Scientist: Let's start with the surface the binder covers on the target, the DUF7734 domain-containing protein from unclassified Pseudanabaena. It looks mostly greasy: exposed strand residues flanked by loops rich in proline, with a few charged groups nearby. The binder is a nanobody of 118 residues. Here are the two chains.

Target: MVRGICQRLEEYSIKYPQEVLFVRLEADGHFDEVAIFKGFSSSLMHPTAFDPDMPVIPDDAKILEVDRAKAPYNPKVPEYIERNITWAQFKKKMAKAGIKI
Starting nanobody: QVQLQESGGGLVQAGGSLRLSCAGSGRTDNILVTAWFRQAPGKEREFVSSILVYRGTTVYRDSVKGRFTIARDNAANAVYLQMNSLKPEDTAVYYCAALDLADFKLYWGQGTQVTVSS

Predicted structure:
Amino acid sequence: MVRGICQRLEEYSIKYPQEVLFVRLEADGHFDEVAIFKGFSSSLMHPTAFDPDMPVIPDDAKILEVDRAKAPYNPKVPEYIERNITWAQFKKKMAKAGIKI
Amino acid sequence: QVQLQESGGGLVQAGGSLRLSCAGSGRTDNILVTAWFRQAPGKEREFVSSILVYRGTTVYRDSVKGRFTIARDNAANAVYLQMNSLKPEDTAVYYCAALDLADFKLYWGQGTQVTVSS
Repeated sequence: MVRGICQRLEEYSIKYPQEVLFVRLEADGHFDEVAIFKGFSSSLMHPTAFDPDMPVIPDDAKILEVDRAKAPYNPKVPEYIERNITWAQFKKKMAKAGIKI
Repeated sequence: QVQLQESGGGLVQAGGSLRLSCAGSGRTDNILVTAWFRQAPGKEREFVSSILVYRGTTVYRDSVKGRFTIARDNAANAVYLQMNSLKPEDTAVYYCAALDLADFKLYWGQGTQVTVSS
């Protein structure tokens, strides 16, 4: 079974629970930003309750950038590990972490 | 957990204005976004507007763009919705919502009624 983009990103976040991912994307003609942490994800632009059967990042989404932030994330005093990672670079990071691409 | 309390609803004539407020209390350190939703009788709750905490990026439902303005006082943990040029179709209960990263739950206030008469 091929896992989708959202599921792979959630898998990374389970392996690295000290990190919060912020994923900027385009889907269905709209831009969105999604936060991912410890296997959970939510859209920041159109926030919804987490639903593991309904990924917040559709498989046909164009991933623009990924940020890695330190957990716990406090928007008043954010601490970023790495910003503006391209999708190609982040896929390599996931592959090195043992996550199937 | 965060607790949210809306205020500022009421009865207003079409073309009028209202300002809604939402006070947040309790645990607020990991709230990433606050938002307004609304629900008219017999309809599903629908998104109105959102604002990212501290970053300040805003999103609006198309039907309210140019008429509604969301704003946030980050130090007070308060969010506001300025509603201008109100129409009868804006009649609804308006809910404040907050997304908490700590548990990825969307927390809700009790709602405030806005009624726009023709």

Colleague: Numbering runs straight along each chain, not by an antibody scheme. Bear in mind that every structure and every binding effect we discuss is computed; nothing has been measured, and whether any of these designs really binds is unknown. In the starting model, CDR3 supplies much of the greasy contact. F104 covers the target's A35, I36, F37 and F40, L101 reaches V20, F37 and Y73, and L99 and L106 meet P47. S50 in CDR2 hydrogen-bonds to the backbone of M45, and R55 forms a salt bridge with E33. A variant replaces the parent sequence only if it is predicted to bind more tightly.

Scientist: The first variant pairs N30→H in CDR1 with L52→I in CDR2. N30 hydrogen-bonds to the backbone of the target's Y73, and L52 packs against L44. What happens?

Colleague: It is predicted to bind more tightly, so both mutations enter the parent sequence. H30 keeps the hydrogen bond and adds contact with P72, while I52 stays on L44. The ring of H30 probably offers more surface to the proline than N30 did, but the two mutations came together, so neither can claim the gain.

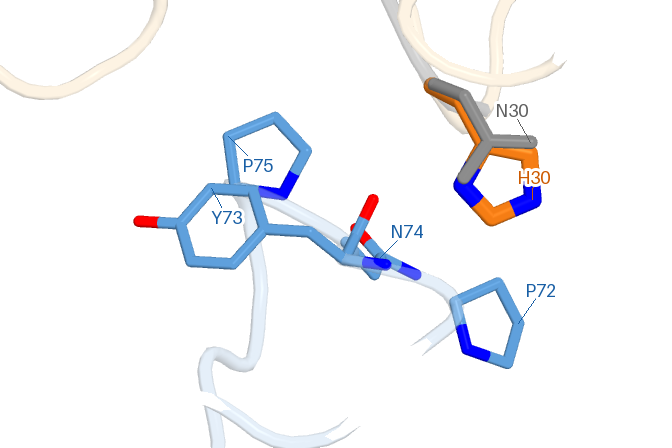
Close-up of N30→H, old side chain in gray and new one in orange, with the target's P72, Y73, N74 and P75 in blue. The close-ups each come from a single predicted structure, whose polar contacts are dashed; the text counts only contacts that most of the models share.

Scientist: Next, S50→A with L99→V. S50 holds the backbone of M45, and L99 in CDR3 packs on S42 and P47.

Colleague: That pair is predicted to bind far more weakly, and the parent sequence stands. A50 only grazes L44 and M45, and V99 has little left beyond a light touch on S42. Alanine cannot make the side-chain hydrogen bond, and valine is shorter than leucine; either loss could contribute.

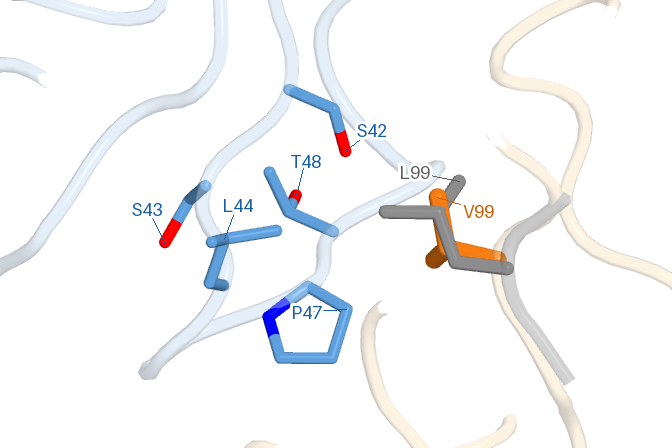
Close-up of L99→V beside the target's S42, S43, L44, P47 and T48.

Scientist: Then I52→F and L106→F, two aromatic swaps. I52 sits on L44, and L106 in CDR3 lies against P47 and T48.

Colleague: Much weaker binding is predicted, and neither mutation is kept. The model finds no settled placement for either phenylalanine, so there are no new contacts to read. Perhaps the extra bulk is hard to fit, though the model can't say at which position.

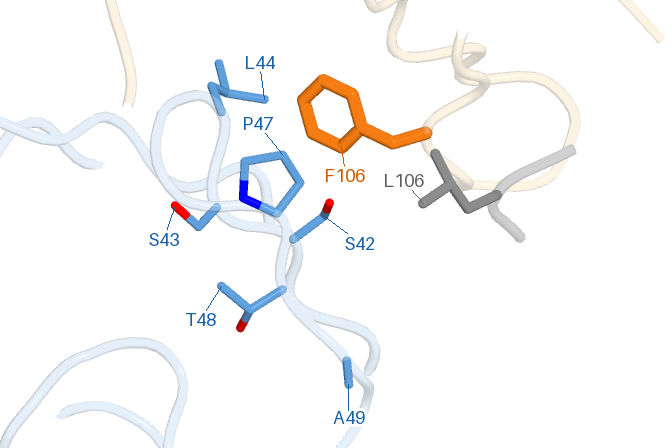
Close-up of L106→F near the target's S42, S43, L44, P47, T48 and A49.

Scientist: What about D29→L with I52→M? D29 in CDR1 merely brushes Y73, N74 and P75, and I52 is the residue on L44.

Colleague: Again the variant is predicted to bind far more weakly than the parent sequence, which carries on unchanged. Neither new side chain is placed with confidence. L29 gives up a negative charge and M52 is more flexible than isoleucine, but the contacts don't show which matters.

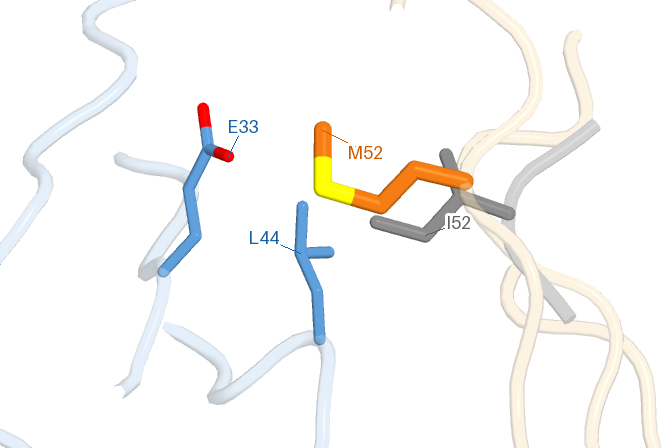
Close-up of I52→M with the target's E33 and L44.

Scientist: A35→S and Y54→F come next. A35 in CDR1 lightly touches P47, while Y54 in CDR2 packs on P75 and K76.

Colleague: On paper F54 gains, since it now reaches F22, L44, Y73 and P75. Yet this variant is predicted to bind far more weakly, and it is dropped. S35 still just skims P47, and R55 loses its hydrogen bond to Y80. More greasy contact doesn't guarantee a better prediction; the lost hydroxyl at 54 may count, but S35 clouds the case.

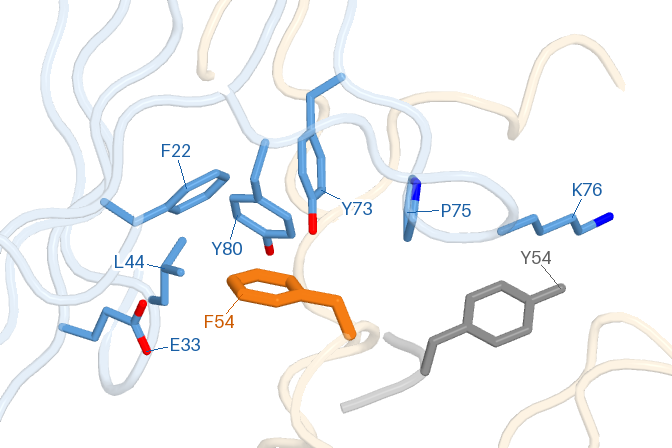
Close-up of Y54→F among the target's F22, E33, L44, Y73, P75, K76 and Y80.

Scientist: Y54→L on its own should be easier to read. The old residue is the same tyrosine, on P75 and K76.

Colleague: It is predicted to bind more weakly, a plain drop rather than a collapse, and here the mutation stands alone. L54 keeps P75 but loses K76, H30 comes off P72, and R55 again loses Y80. A purely greasy side chain seems a poor match for a spot beside a lysine.

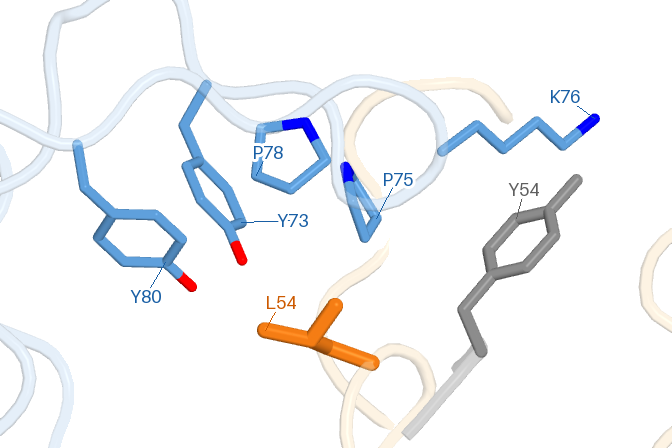
Close-up of Y54→L with the target's Y73, P75, K76, P78 and Y80.

Scientist: Now V33→I and A35→Y, both in CDR1. V33 packs on L44 and P47, and A35 just touches P47.

Colleague: Y35 packs on P47 and hydrogen-bonds to the backbone of S43, but the variant is still predicted to bind far more weakly, so the parent sequence holds. I33 keeps only L44. Nearby, F47 leaves H46 and S50 loses its hydrogen bond to M45. My guess is that the larger side chains disturb their neighbors, and that the new bond doesn't repay the cost.

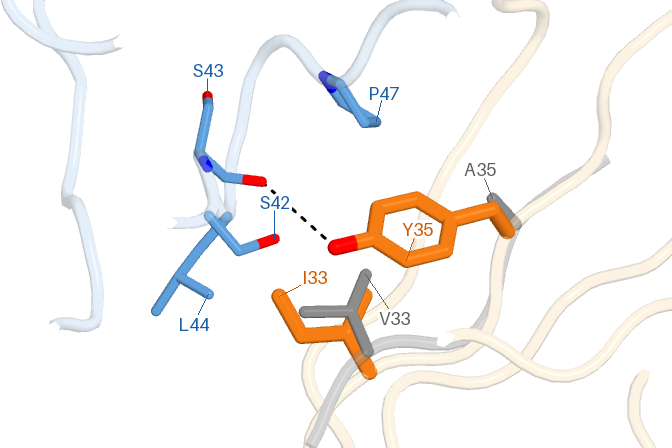
Close-up of A35→Y and V33→I facing the target's S42, S43, L44 and P47.

Scientist: S50→W is a single mutation. It replaces the serine that hydrogen-bonds to the backbone of M45.

Colleague: The prediction is far weaker binding, and since nothing else changed, the tryptophan is responsible. W50 has no dependable position in the model. It is much larger than serine and can't be counted on to replace that hydrogen bond, so size is the likely problem.

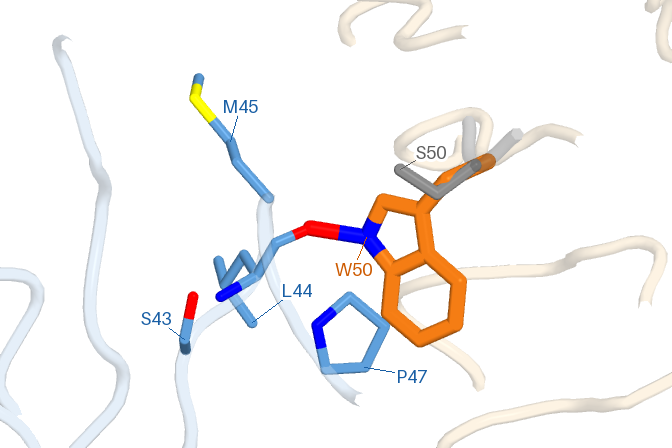
Close-up of S50→W near the target's S43, L44, M45 and P47.

Scientist: V33→I returns, this time with L101→F. V33 covers L44 and P47, and L101 in CDR3 packs on V20 and Y73.

Colleague: This one also is predicted to bind far more weakly, leaving the parent sequence as it was. F101 keeps V20 and picks up A35 of the target, but gives up Y73. I33 loses P47, and the S50 hydrogen bond goes too. A flat ring may not replace a branched leucine well, though I33 shares the blame.

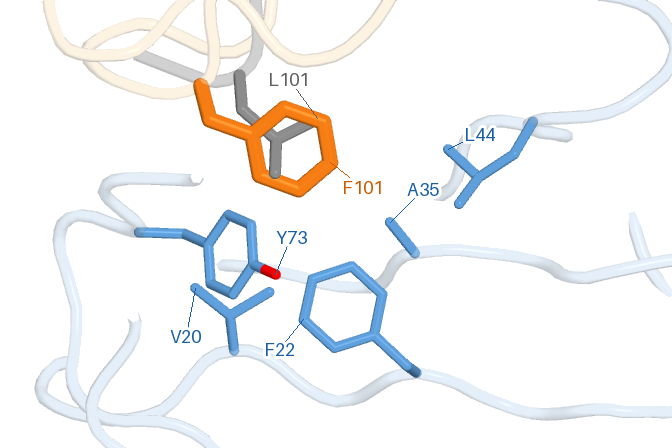
Close-up of L101→F with the target's V20, F22, A35, L44 and Y73.

Scientist: Next is V33→E with F104→T. V33 is on L44 and P47, while F104 spans A35, I36, F37, F40, S41 and S42.

Colleague: Far weaker binding is predicted, and both mutations are discarded. Neither residue settles into a trusted position. Both changes put polar or charged groups where the target is largely greasy, which is a reasonable explanation for the pair, not for either one separately.

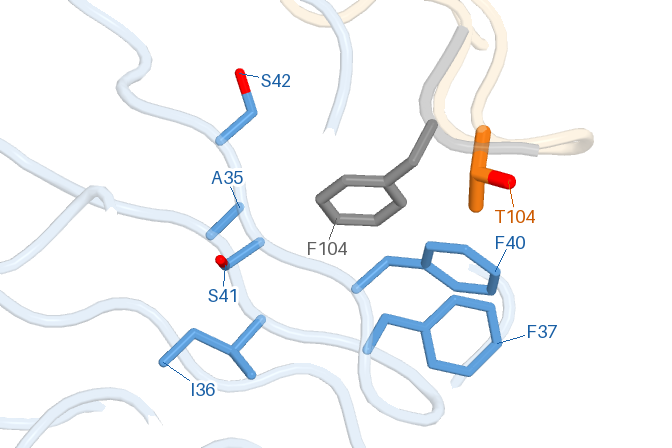
Close-up of F104→T, laid onto the earlier design's pose, with the target's A35, I36, F37, F40, S41 and S42.

Scientist: L32→I and S50→H? L32 in CDR1 packs on L44 and Y73, and S50 has its bond to M45.

Colleague: I32 keeps both contacts and adds F22, and H50 packs on M45 while hydrogen-bonding to the backbone of L44 instead. Even so, the variant is predicted to bind far more weakly and isn't adopted. V33 loses P47 and F47 loses H46. The bulk of H50 may be behind those shifts, but that is a guess.

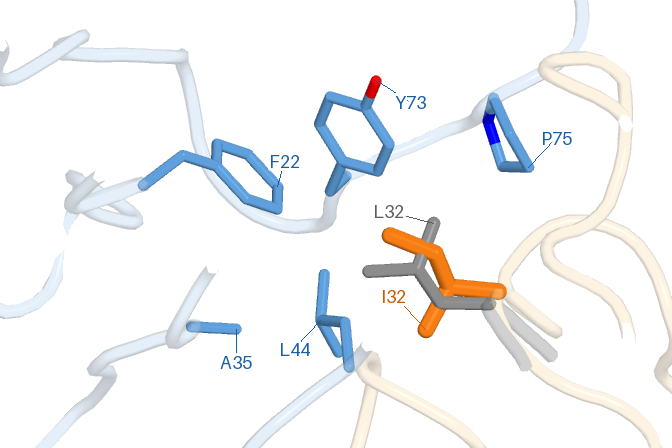
Close-up of L32→I with the target's F22, A35, L44, Y73 and P75.

Scientist: Then D29→F with L101→W. D29 grazes Y73, N74 and P75, and L101 is on V20 and Y73.

Colleague: W101 spreads over V20, F37, A71, P72 and Y73, a wider footprint than leucine had. The variant is nevertheless predicted to bind much more weakly, so the parent sequence stays. H30 loses both P72 and its hydrogen bond to Y73. Perhaps the added aromatic bulk displaces CDR1, but either mutation could do that.

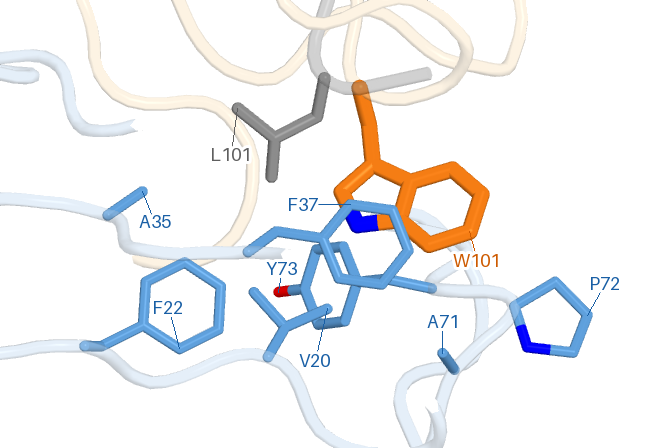
Close-up of L101→W among the target's V20, F22, A35, F37, A71, P72 and Y73.

Scientist: D29→E and F104→L: one keeps its charge, the other swaps a ring for a smaller greasy chain. The old contacts are the light ones of D29 and the broad greasy patch under F104.

Colleague: This pair is predicted to bind more tightly, and both mutations join the parent sequence. E29 still only brushes N74 and P75. L104 retains A35, I36, F37, F40 and S41, losing just S42. Leucine evidently still suits the greasy patch, but the contacts don't explain why the prediction improves, or which mutation drives it.

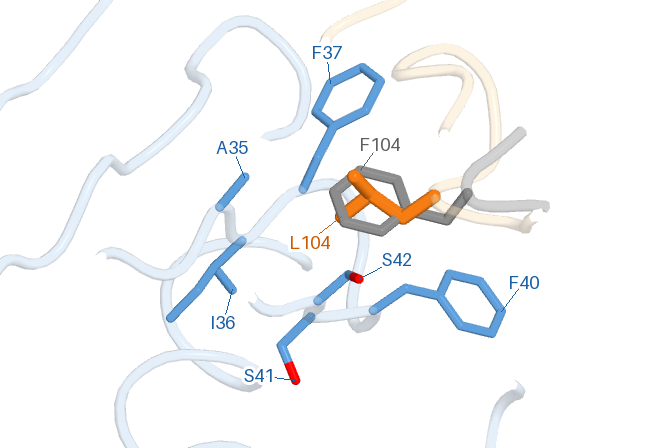
Close-up of F104→L against the target's A35, I36, F37, F40, S41 and S42.

Scientist: S50→W again, now with I52→L. S50 bonds to the backbone of M45, and I52 packs on L44.

Colleague: Binding is predicted to be far weaker, and the variant goes no further. This time W50 finds a place on P47, and L52 stays on L44, but V33 loses both of its target contacts and F47 leaves H46. The tryptophan probably crowds its neighbors, in line with its poor showing alone.

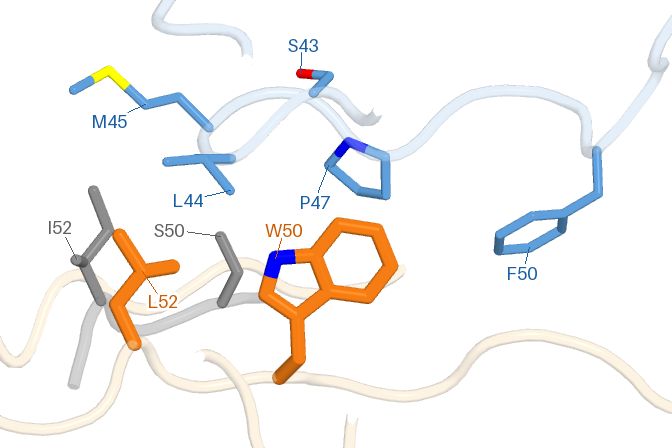
Close-up of S50→W and I52→L near the target's S43, L44, M45 and P47.

Scientist: A35→F with L99→Y. A35 lightly touches P47, and L99 now packs on S42.

Colleague: F35 packs on L44 and P47, and Y99 adds a hydrogen bond to S42. Despite these gains, the variant is predicted to bind far more weakly than the parent sequence, which remains in place. S50 loses its bond to M45, and V33 loses P47. Two larger side chains at once may force a rearrangement; the separate effects can't be told apart.

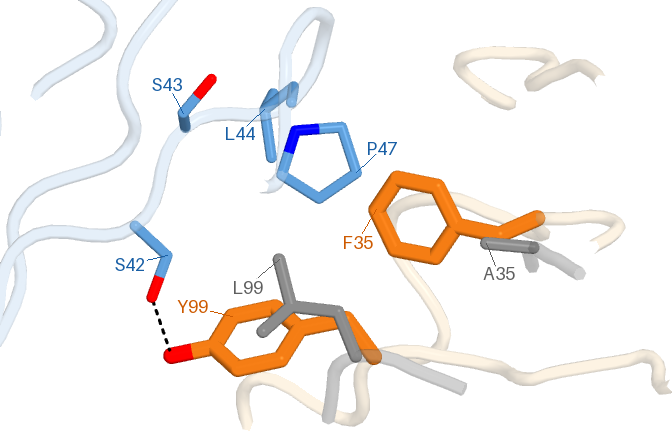
Close-up of L99→Y and A35→F with the target's S42, S43, L44 and P47.

Scientist: What of I52→E and V53→A? I52 covers L44, and V53 only just meets P75.

Colleague: Much weaker binding is predicted, and neither is carried forward. Both new residues lack a reliable placement. A charged glutamate facing greasy L44, with the target's negative E33 in the area, is the likelier culprit, though V53→A was never tried apart from it.

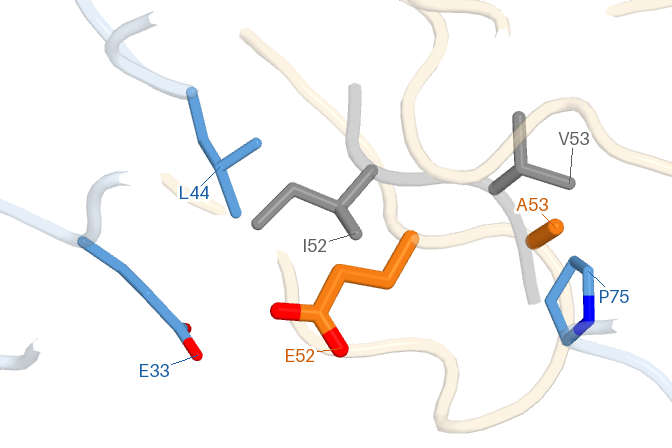
Close-up of I52→E and V53→A with the target's E33, L44 and P75.

Scientist: L104→I and L106→S, both in CDR3. L104 covers A35, I36, F37, F40 and S41, and L106 packs on P47 and T48.

Colleague: I104 holds only F37 and F40, and S106 has no lasting contact with the target. The variant is predicted to bind far more weakly, so both leucines stay. Serine is small and polar, a weak substitute for leucine against P47, and isoleucine's different branching may fit less well.

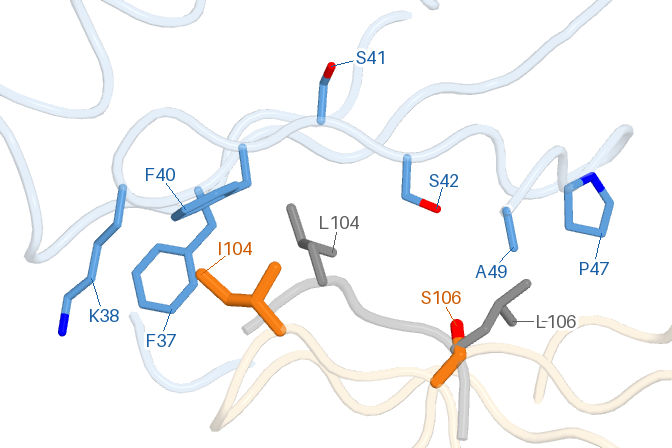
Close-up of L104→I and L106→S with the target's F37, K38, F40, S41, S42, P47 and A49.

Scientist: Y54→D, alone. The tyrosine packs on P75 and K76.

Colleague: It is predicted to bind more tightly, and the credit is its own, so D54 enters the parent sequence. D54 hydrogen-bonds to Y73 and packs on Y73 and P75, and V53 regains P75. A small, negatively charged side chain probably suits this polar edge near K76, which also fits the poorer predictions for leucine and phenylalanine here.

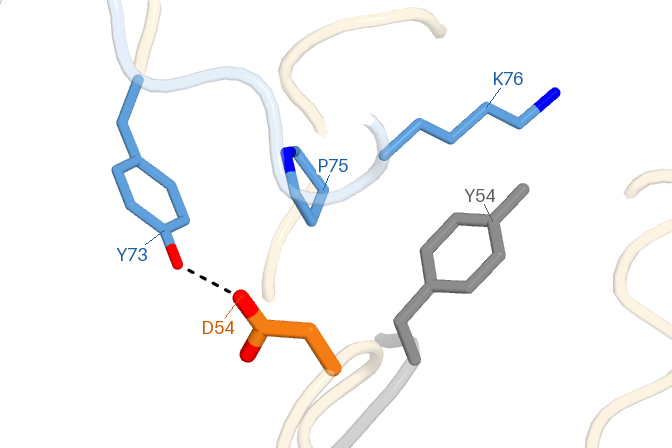
Close-up of Y54→D with the target's Y73, P75 and K76.

Scientist: Which sequence is the overall best, and how does it compare with the start?

Colleague: It is the parent sequence as it now stands, carrying D29→E, N30→H, L52→I, Y54→D and F104→L. It is predicted to bind far more tightly than the starting nanobody, with a confidently modelled interface.

Final nanobody: QVQLQESGGGLVQAGGSLRLSCAGSGRTEHILVTAWFRQAPGKEREFVSSIIVDRGTTVYRDSVKGRFTIARDNAANAVYLQMNSLKPEDTAVYYCAALDLADLKLYWGQGTQVTVSS

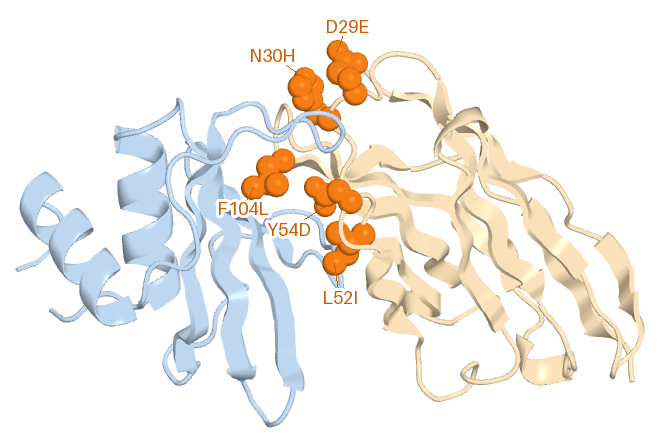
The whole final complex, target in pale blue and binder in pale orange, with the side chains that differ from the start as orange spheres.

Scientist: So what does this target want from a binder?

Colleague: The predictions favor greasy, mid-sized side chains over its greasy center: L104 on A35, I36, F37 and F40, L101 on F22 and Y73, L106 on P47 and T48, and I52 and V33 on L44. Larger, polar or charged replacements there all came with far weaker predictions, but always in pairs, so the lesson is firmer for the region than for any one position.

At 50, they favor a small side chain that can hydrogen-bond to the backbone of M45. Tryptophan fails there even alone; alanine and histidine fail only in company. A35 also looks best left small, with the same caution about pairs.

Around the rim, polarity pays. H30 bonds to the backbone of Y73, D54 bonds to Y73 near K76, and R55, never varied, pairs with E33. Greasy residues at 54 are best avoided. Lastly, several variants gained contacts and still fared worse, so a new contact is worth little if it costs the neighbors theirs.